# Designing a minibinder against a basic patch on arsenate reductase

An arginine on a loop of Limosilactobacillus arsenate reductase stood out at this site, meeting the starting binder through a salt bridge, hydrogen bonds and packing. Around it lay more arginines and lysines, plus a polar stretch of serine and asparagine. Every gain, loss and neutral result below, like every structure, was a computational estimate rather than a measurement.

Target sequence: MITIYTSHNSNSSRKAKAWLRKYQLPFIEQNVFTAPLSYTAFKEILARTENGTTDIISTRSKAYRQLKPLLDDDLSLRQLYDLIRDYPGLLRRPLIIDERRLQIGYNVDDIRQFLPRKIRRLELIKALRRSAA

Starting minibinder, 92 residues: MTLREFAKEFAKAAKEYEEQNPDEIYTLEDVINFMLSEGKITEEDREEAEDFWADNGEKIGAPPGPTDADQYVVEKEEIDKIKDTFISILDQ

Co-folded model of the target and the binder:
């Protein structure tokens, strides 16, 4: 089951959801401002990152700019979670996750990782045939 | 207005906003709302520009972080770079 972690009035989240619907991929939506991440969900997200917490912190956000002195300290995982729970603006969004994969932000090419493997292979074959012509 | 015209007007508005609010931390959305309140753009112009940003924010040179306009703090040193990159993508 795919879960998308969002915020209100997010154009990138709208595009990600439209893409999932286009390919008939069912998903659960959760707004992190109205329904904060659980610590368990936070750890599951981190388990799928390549570089840990730095992958999911939005360094361009207002929250980051305001909280940067606290974020420069050596925080425990729990302390970081508590900040994200209280200031969800720190979190990169959308976060699109399933049992094995994580997509951070919307990217039309990268979101294709959620397609069933058979469909991805067919799309690759079609692309190779166009370039061979 | 075209997206190219929007990019140029955005840069002008961002510089004006910076001058009026020199100590404020502000986002692309704050500048866009300023443009709207000044009558420089319509709601349709805003929707088109924000949609473009959502598709292209990482290509425009946005650092790792949210691609939506409300999650992107504007630095005064980057205003012209934002405009030029926006236009460059339109020319592709």
């Amino acid at each position: 089951m795919i879960t998308i972690y969002t915020s209100h009035n997010s154009n990138s989240s709208r595009k990600a959801k439209a893409w999932l619907r286009k390919y008939q991929l069912p998903f659960i939506e959760q707004n992190v401002f109205t329904a904060p991440l659980s610590y368990t969900a936070f750890k599951e997200i981190l388990a799928r990152t390549e570089n840990g917490t730095t992958d999911i912190i939005s360094t361009r956000s207002k929250a980051y700019r305001q909280l940067k002195p606290l974020l420069d300290d050596d925080l425990s995982l729990r302390q970081l979670y508590d900040l994200i729970r209280d200031y969800p603006g720190l979190l990169r969004r959308p976060l699109i996750i399933d049992e094995r994969r994580l997509q951070i932000g919307y990217n039309v090419d990268d979101i294709r990782q959620f397609l069933p493997r058979k469909i991805r292979r067919l799309e690759l074959i079609k692309a190779l045939r166009r370039s061979a012509a | 207005m075209t997206l190219r015209e929007f990019a140029k007007e955005f840069a002008k508005a961002a510089k004006e906003y910076e001058e009026q609010n020199p100590d404020e931390i502000y986002t692309l959305e704050d500048v866009i709302n300023f443009m709207l309140s000044e009558g420089k753009i319509t709601e349709e112009d805003r929707e088109e520009a924000e949609d473009f940003w959502a598709d292209n924010g990482e290509k425009i040179g946005a650092p790792p972080g949210p691609t939506d306009a409300d999650q992107y703090v504007v630095e005064k040193e980057e205003i012209d770079k934002i405009k030029d990159t926006f236009i460059s993508i339109l020319d592709q």

Each round modified the current lead, initially this design, and was judged against it.

## The third helix and the binder's loops

Round 1 changed Glu58 to Val in the binder's third helix and was computed to be strongly unfavorable. The glutamate had formed a salt bridge with target Arg92, and the variant could not be placed reliably. Valine lacks both the reach and the charge for that pairing, a plausible cause.

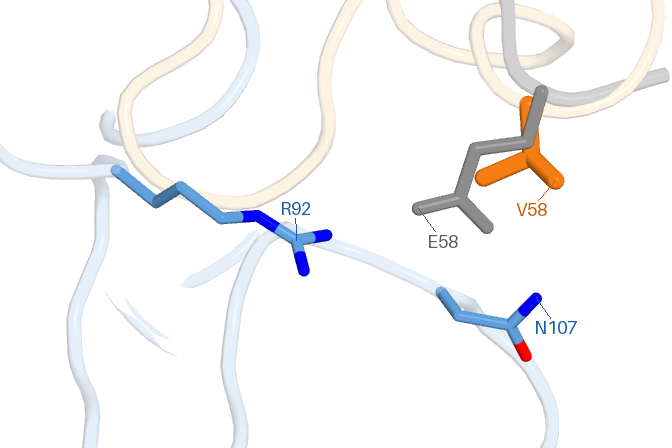
Glu58 to Val overlaid on the earlier pose, with the old side chain gray, the new one orange, and target Arg92 and Asn107 blue. Only one of the repeated predictions is pictured each time, with dashes for its possible hydrogen bonds; a bond that most other predictions lack is treated as absent in the text.

Asp68 to Glu, a loop substitution in round 2, was computed to be unfavorable. The aspartate had hydrogen-bonded to target Ser10 and Ser12 and to the backbone of Asn11 and Ser12. With glutamate, no dependable binding arrangement emerged. Since the charge was preserved, side-chain length probably mattered.

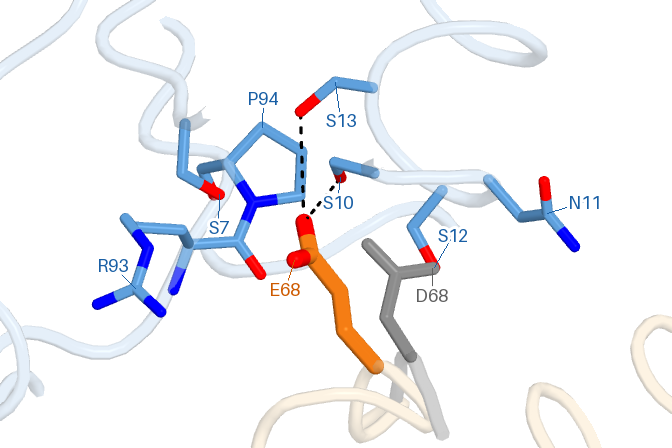
Asp68 to Glu beside target Ser10, Asn11 and Ser12.

Round 3 took loop residue Ile25 to Trp, with an unfavorable computed result. Isoleucine had only grazed target Lys62, Arg65 and Gln66, and the variant's placement was uncertain. This edge may have had little room for an indole ring.

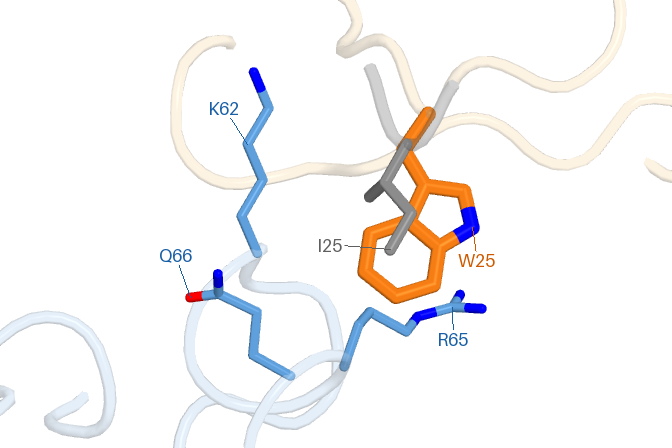
Ile25 to Trp near target Lys62, Arg65 and Gln66.

In round 4, Glu78 to Tyr in the fourth helix was computed to be unfavorable. The salt bridge to target Arg60 vanished, and tyrosine found no lasting partner. Binder Ile25 gained packing against target Lys62, but binder Asp51 lost its bridge to target Lys15, and binder Val73 lost a backbone hydrogen bond to target Arg60.

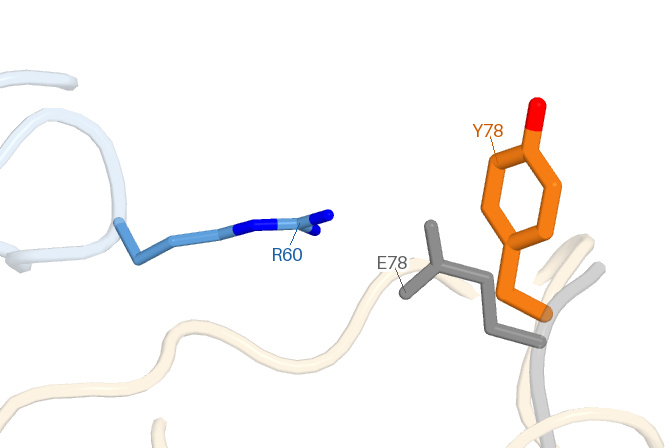
Glu78 to Tyr beside target Arg60.

## Around the target's serine-rich stretch

Round 5 combined Glu50 to Pro with Asp68 to Glu and was computed to be strongly unfavorable. The backbone of binder Glu50 had hydrogen-bonded to target Asn11, next to the Asp68 contacts, and the variant had no trustworthy placement. Proline may have distorted the third helix, adding to the cost already seen for Glu68 alone.

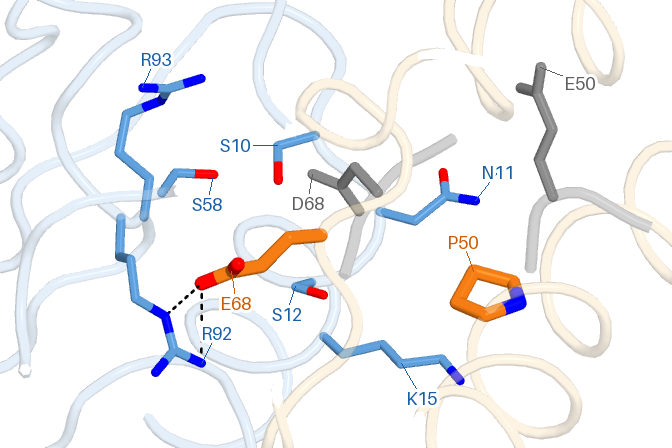
Glu50 to Pro and Asp68 to Glu with target Ser10, Asn11, Ser12 and Lys15.

Round 6 tried Asp68 to Asn, which was computed to be unfavorable. The model no longer settled on a clear complex. Asparagine keeps aspartate's size but drops its charge, suggesting that the target's serine hydroxyls and backbone amides preferred a carboxylate.

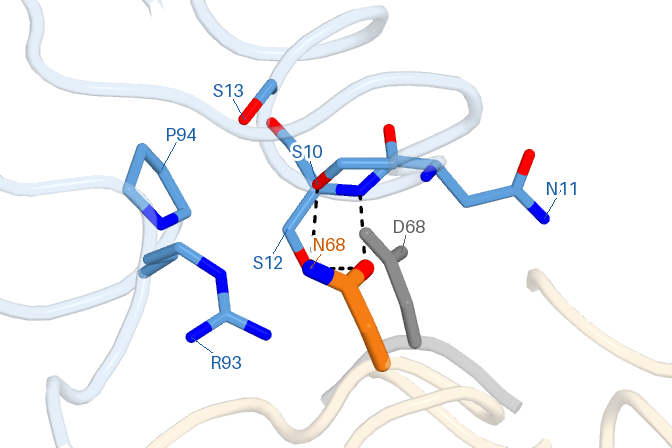
Asp68 to Asn beside target Ser10, Asn11 and Ser12.

Round 7 paired Asp23 to Asn, in a loop, with Ile60 to Phe, in the third helix, and was computed to be favorable. Neither position held a persistent target contact before or after, so the contacts did not explain the gain, and neither substitution could be credited alone. Both entered the current lead.

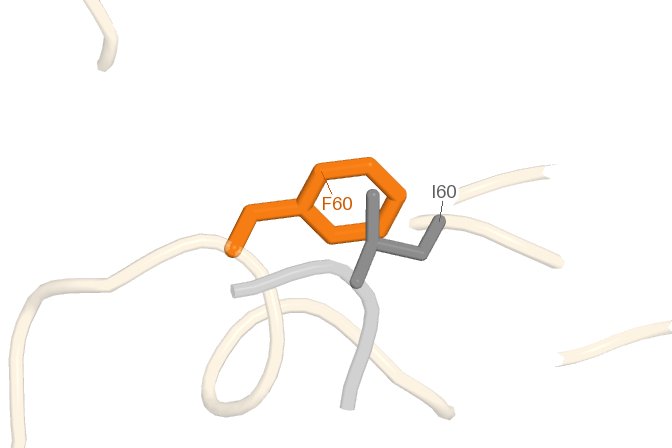
Ile60 to Phe, with no target residue near enough to draw.

Shortening Glu50 to Asp in round 8 was computed to be neutral. Glutamate had hydrogen-bonded to target Asn11, and aspartate did so through its backbone, while binder Thr67 gained a hydrogen bond to target Ser12. Either acid seemed acceptable, and Glu50 stayed.

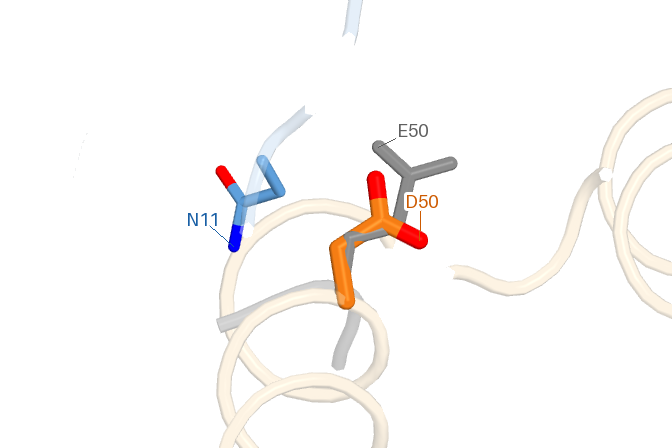
Glu50 to Asp beside target Asn11.

Round 9 repeated Asp68 to Glu on the updated lead and was again computed to be unfavorable. This time glutamate kept the hydrogen bonds to target Ser10, Asn11 and Ser12, but binder Ala54 lost its packing against target Asn11, Ser12 and Lys15. The longer side chain may have nudged the third helix away. New contacts from binder Ile25 to target Arg65 and binder Asp70 to target Arg93 did not compensate.

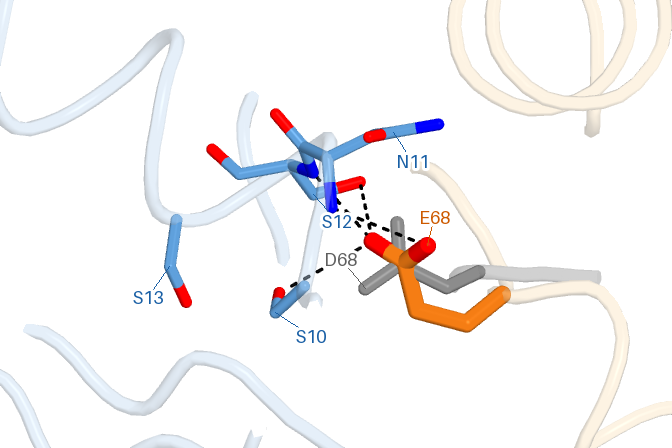
Asp68 to Glu with target Ser10, Asn11, Ser12 and Ser13.

## The long binder loop and the target's arginines

Glu75 to Trp, in round 10, was computed to be strongly unfavorable. This loop glutamate had formed a salt bridge with target Arg65, and the variant could not be positioned with any certainty. Lost charge pairing, added bulk or both could have been responsible.

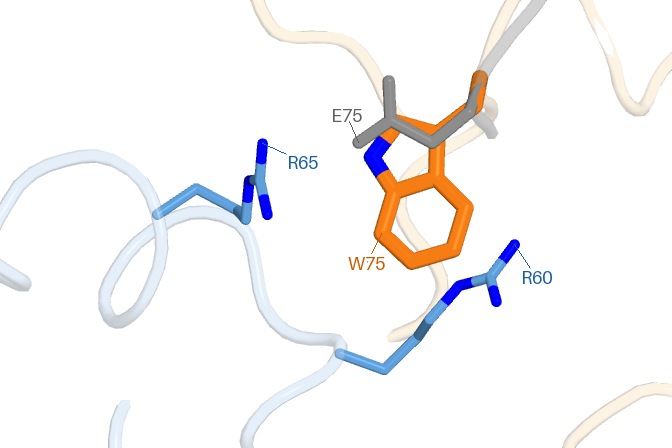
Glu75 to Trp near target Arg60 and Arg65.

For round 11, Gln71 to Trp in the same loop, the computed effect was strongly unfavorable. Glutamine had rested against target Arg93 and hydrogen-bonded to its backbone. Tryptophan yielded no reliable complex, perhaps because its rigid ring could not fit where a slender amide had.

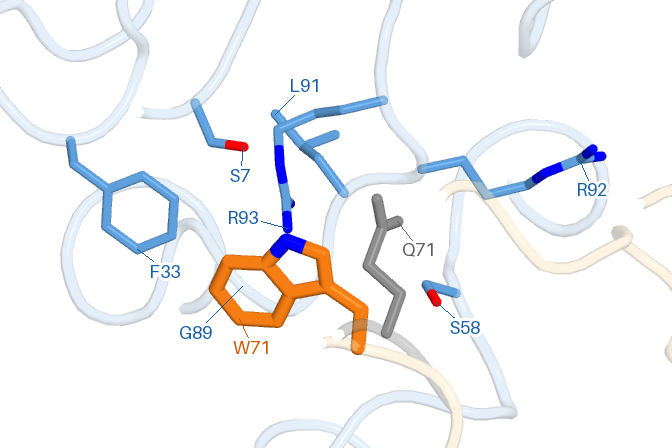
Gln71 to Trp among target Ser58, Gly89, Leu91, Arg92 and Arg93.

Round 12 changed loop residue Pro66 to Asp and was computed to be favorable. Proline had only skimmed target Arg92, Arg93, Gly105 and Tyr106. Aspartate packed against target Ser58 and hydrogen-bonded to it and to the backbone of target Thr59 and Arg60. As at binder position 68, a short carboxylate apparently suited a cluster of hydroxyl and backbone donors.

Binder Ile25, Pro63 and Gly65 also gained contacts with target Arg65, Arg92 and Arg93, respectively, while binder Glu50 and Ala54 lost theirs with target Asn11, Ser12 and Lys15. Asp66 joined the current lead.

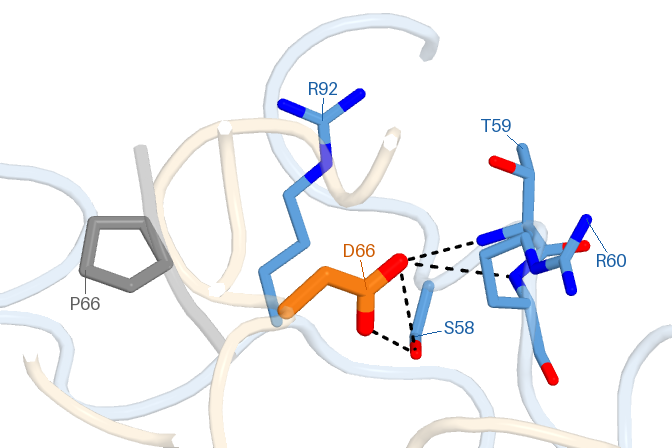
Pro66 to Asp near target Ser58, Thr59, Arg60 and Arg92, with the old binder overlaid on the new pose.

## The flanking salt bridges

In round 13, Glu78 to Ser was computed to be neutral and was not kept. Serine gave up the bridge to target Arg60, binder Ala54 regained target Ser12, and binder Val73 lost its packing against target Ser61. The bridge thus looked dispensable in this lead, hinting that tyrosine's earlier cost involved its bulk.

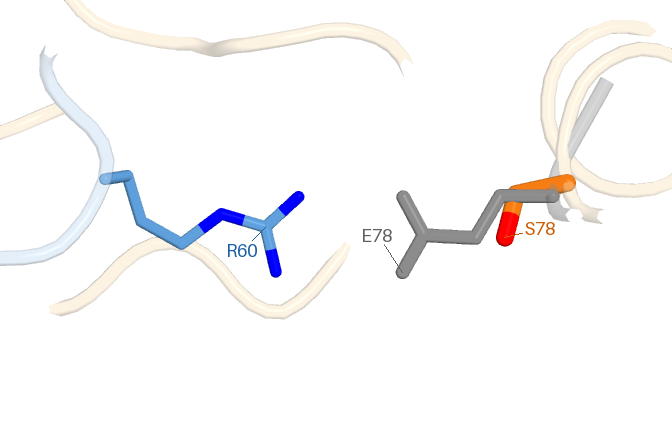
Glu78 to Ser beside target Arg60.

Together, Thr27 to Ile and Glu78 to Leu were computed to be strongly unfavorable in round 14. Loop position 27 still lay against target Lys62, while leucine lost the bridge to target Arg60. Binder Gly61 gained a backbone hydrogen bond to that arginine, but binder Asp30, Gly65 and Asp66 lost polar links to target Lys62, Arg93 and Ser58, respectively. Neither substitution was tested alone, so the blame could not be divided.

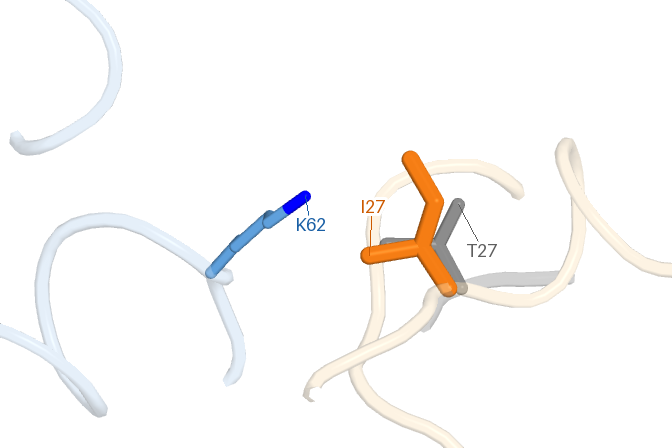
Thr27 to Ile beside target Lys62.

Round 15, Asp55 to His in the third helix, was computed to be unfavorable. Histidine, usually uncharged, offered nothing in place of the salt bridge to target Lys15. Binder Asp68 gained packing against target Ser12, but binder Asp51 lost its bridge to target Arg14, and the long loop lost contacts with target Arg92 and Arg93. The acid probably helped hold this helix against the target.

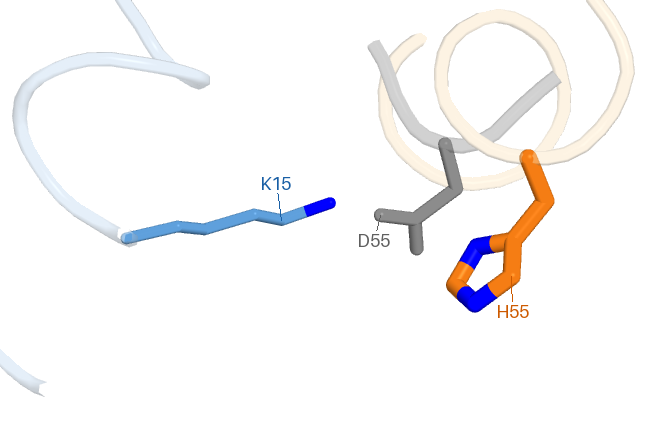
Asp55 to His beside target Lys15.

Changing Asp30 to Phe in the second helix, in round 16, was computed to be neutral. Target Lys62 lost both its salt bridge to this residue and its packing with binder Thr27, while binder Glu50 gained a backbone hydrogen bond to target Asn11. That bridge seemed to contribute little, though the current lead kept Asp30.

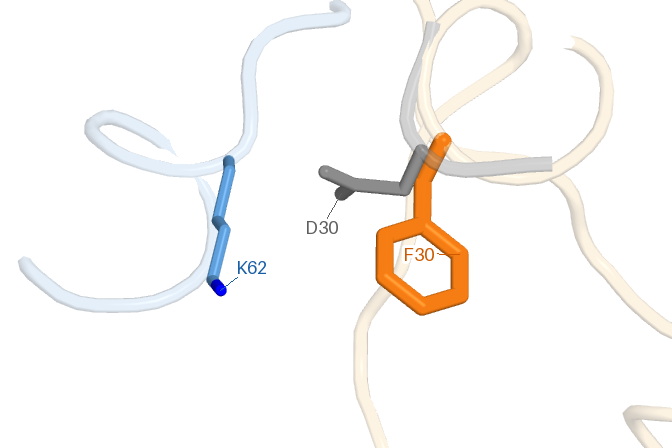
Asp30 to Phe beside target Lys62.

## Loops facing target Arg60, Lys62 and Arg65

Round 17 changed Ile25 to Thr and was computed to be favorable. Isoleucine had by now packed against target Lys62 and Arg65, which threonine merely brushed. Binder Ala54 regained target Ser12 and Lys15, binder Pro63 shifted from target Arg92 to Arg60, and hydrogen bonds to the backbone of target Arg93 and Thr59 disappeared. Alongside the tryptophan result, this suggested that a small polar residue suited this charged edge. Thr25 was carried forward.

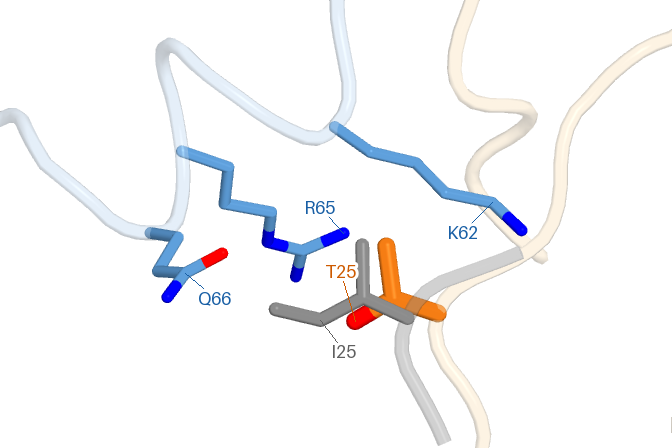
Ile25 to Thr near target Lys62, Arg65 and Gln66.

Gly61 to Ser, in round 18, was computed to be unfavorable. Both residues made only glancing contact with target Arg60. Binder Pro63 swung from that arginine back to target Arg92, binder Gly65 and Asp66 gained links to target Arg93 and Arg92, and binder Ala54 left target Ser12 and Lys15. Glycine may have allowed a turn out of the third helix that serine disfavored.

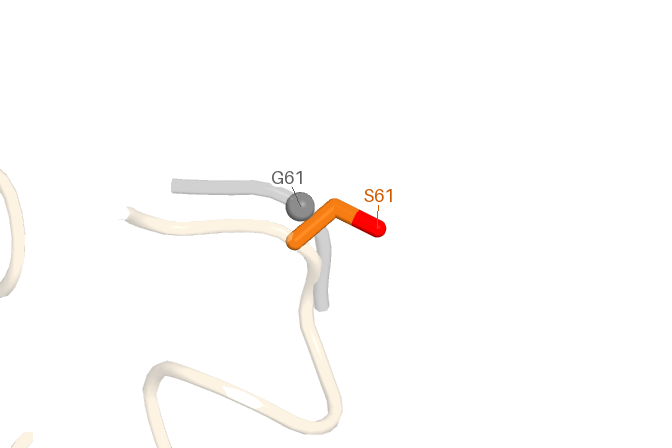
Gly61 to Ser, with no target residue close enough to show.

Round 19 combined Val73 to Tyr with Glu75 to Tyr, and the pair was computed to be strongly unfavorable. Binder Tyr73 kept the backbone bonds to target Arg60 and added a hydrogen bond to target Arg65, but lost packing against target Ser61 and Lys62. Binder Tyr75 traded the salt bridge with target Arg65 for packing against Arg60.

Elsewhere, binder Thr25 and Asp55 gained packing, while binder Pro63, Pro64 and Gln71 lost contacts with target Arg60, Arg92 and Ser58. Losing Glu75 was a plausible cause given round 10, but neither tyrosine was tested separately.

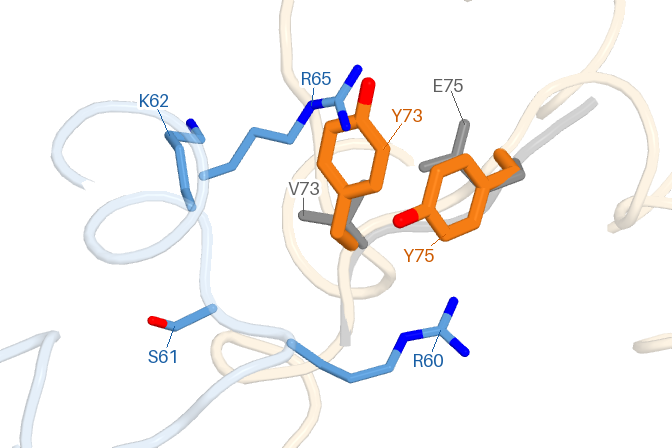
Val73 to Tyr and Glu75 to Tyr with target Arg60, Ser61, Lys62 and Arg65.

## The whole interface

The best design was the lead from round 17, carrying Asp23 to Asn, Ile25 to Thr, Ile60 to Phe and Pro66 to Asp. It was computed to be far more favorable than the start, with a confidently predicted interface.

Final sequence: MTLREFAKEFAKAAKEYEEQNPNETYTLEDVINFMLSEGKITEEDREEAEDFWADNGEKFGAPPGDTDADQYVVEKEEIDKIKDTFISILDQ

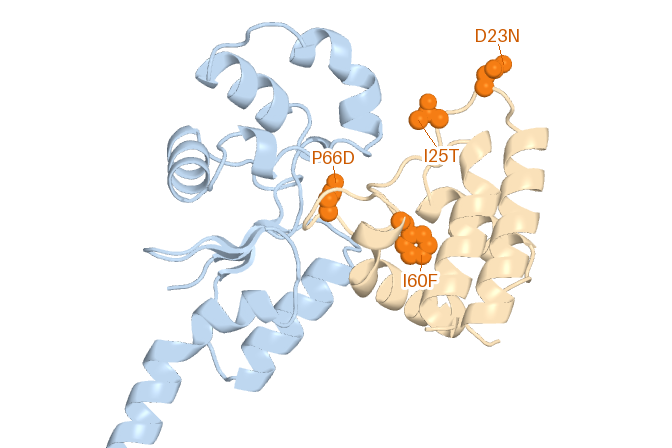
The final complex, with the target pale blue, the binder pale orange and side chains that differ from the start as orange spheres.

The predictions favored a binder whose long loop placed short carboxylates against serines and backbone amides: Asp68 at target Ser10 to Ser12, and Asp66 at target Ser58. Further along that loop, they favored a slender polar Gln71, with Val73 pairing backbone to backbone with target Arg60. Acids were preferred at binder positions 55 and 75, opposite target Lys15 and Arg65, and at position 58 in the starting design, whereas the bridges from Asp30 and Glu78 were individually dispensable.

At the binder's edges, the predictions favored a small polar residue at 25 and glycine at 61, with Asn23 and Phe60 supported only as a pair. They argued against lengthening or neutralizing Asp68, against aromatic bulk at 25, 71, 75 and 78, and probably against proline at 50.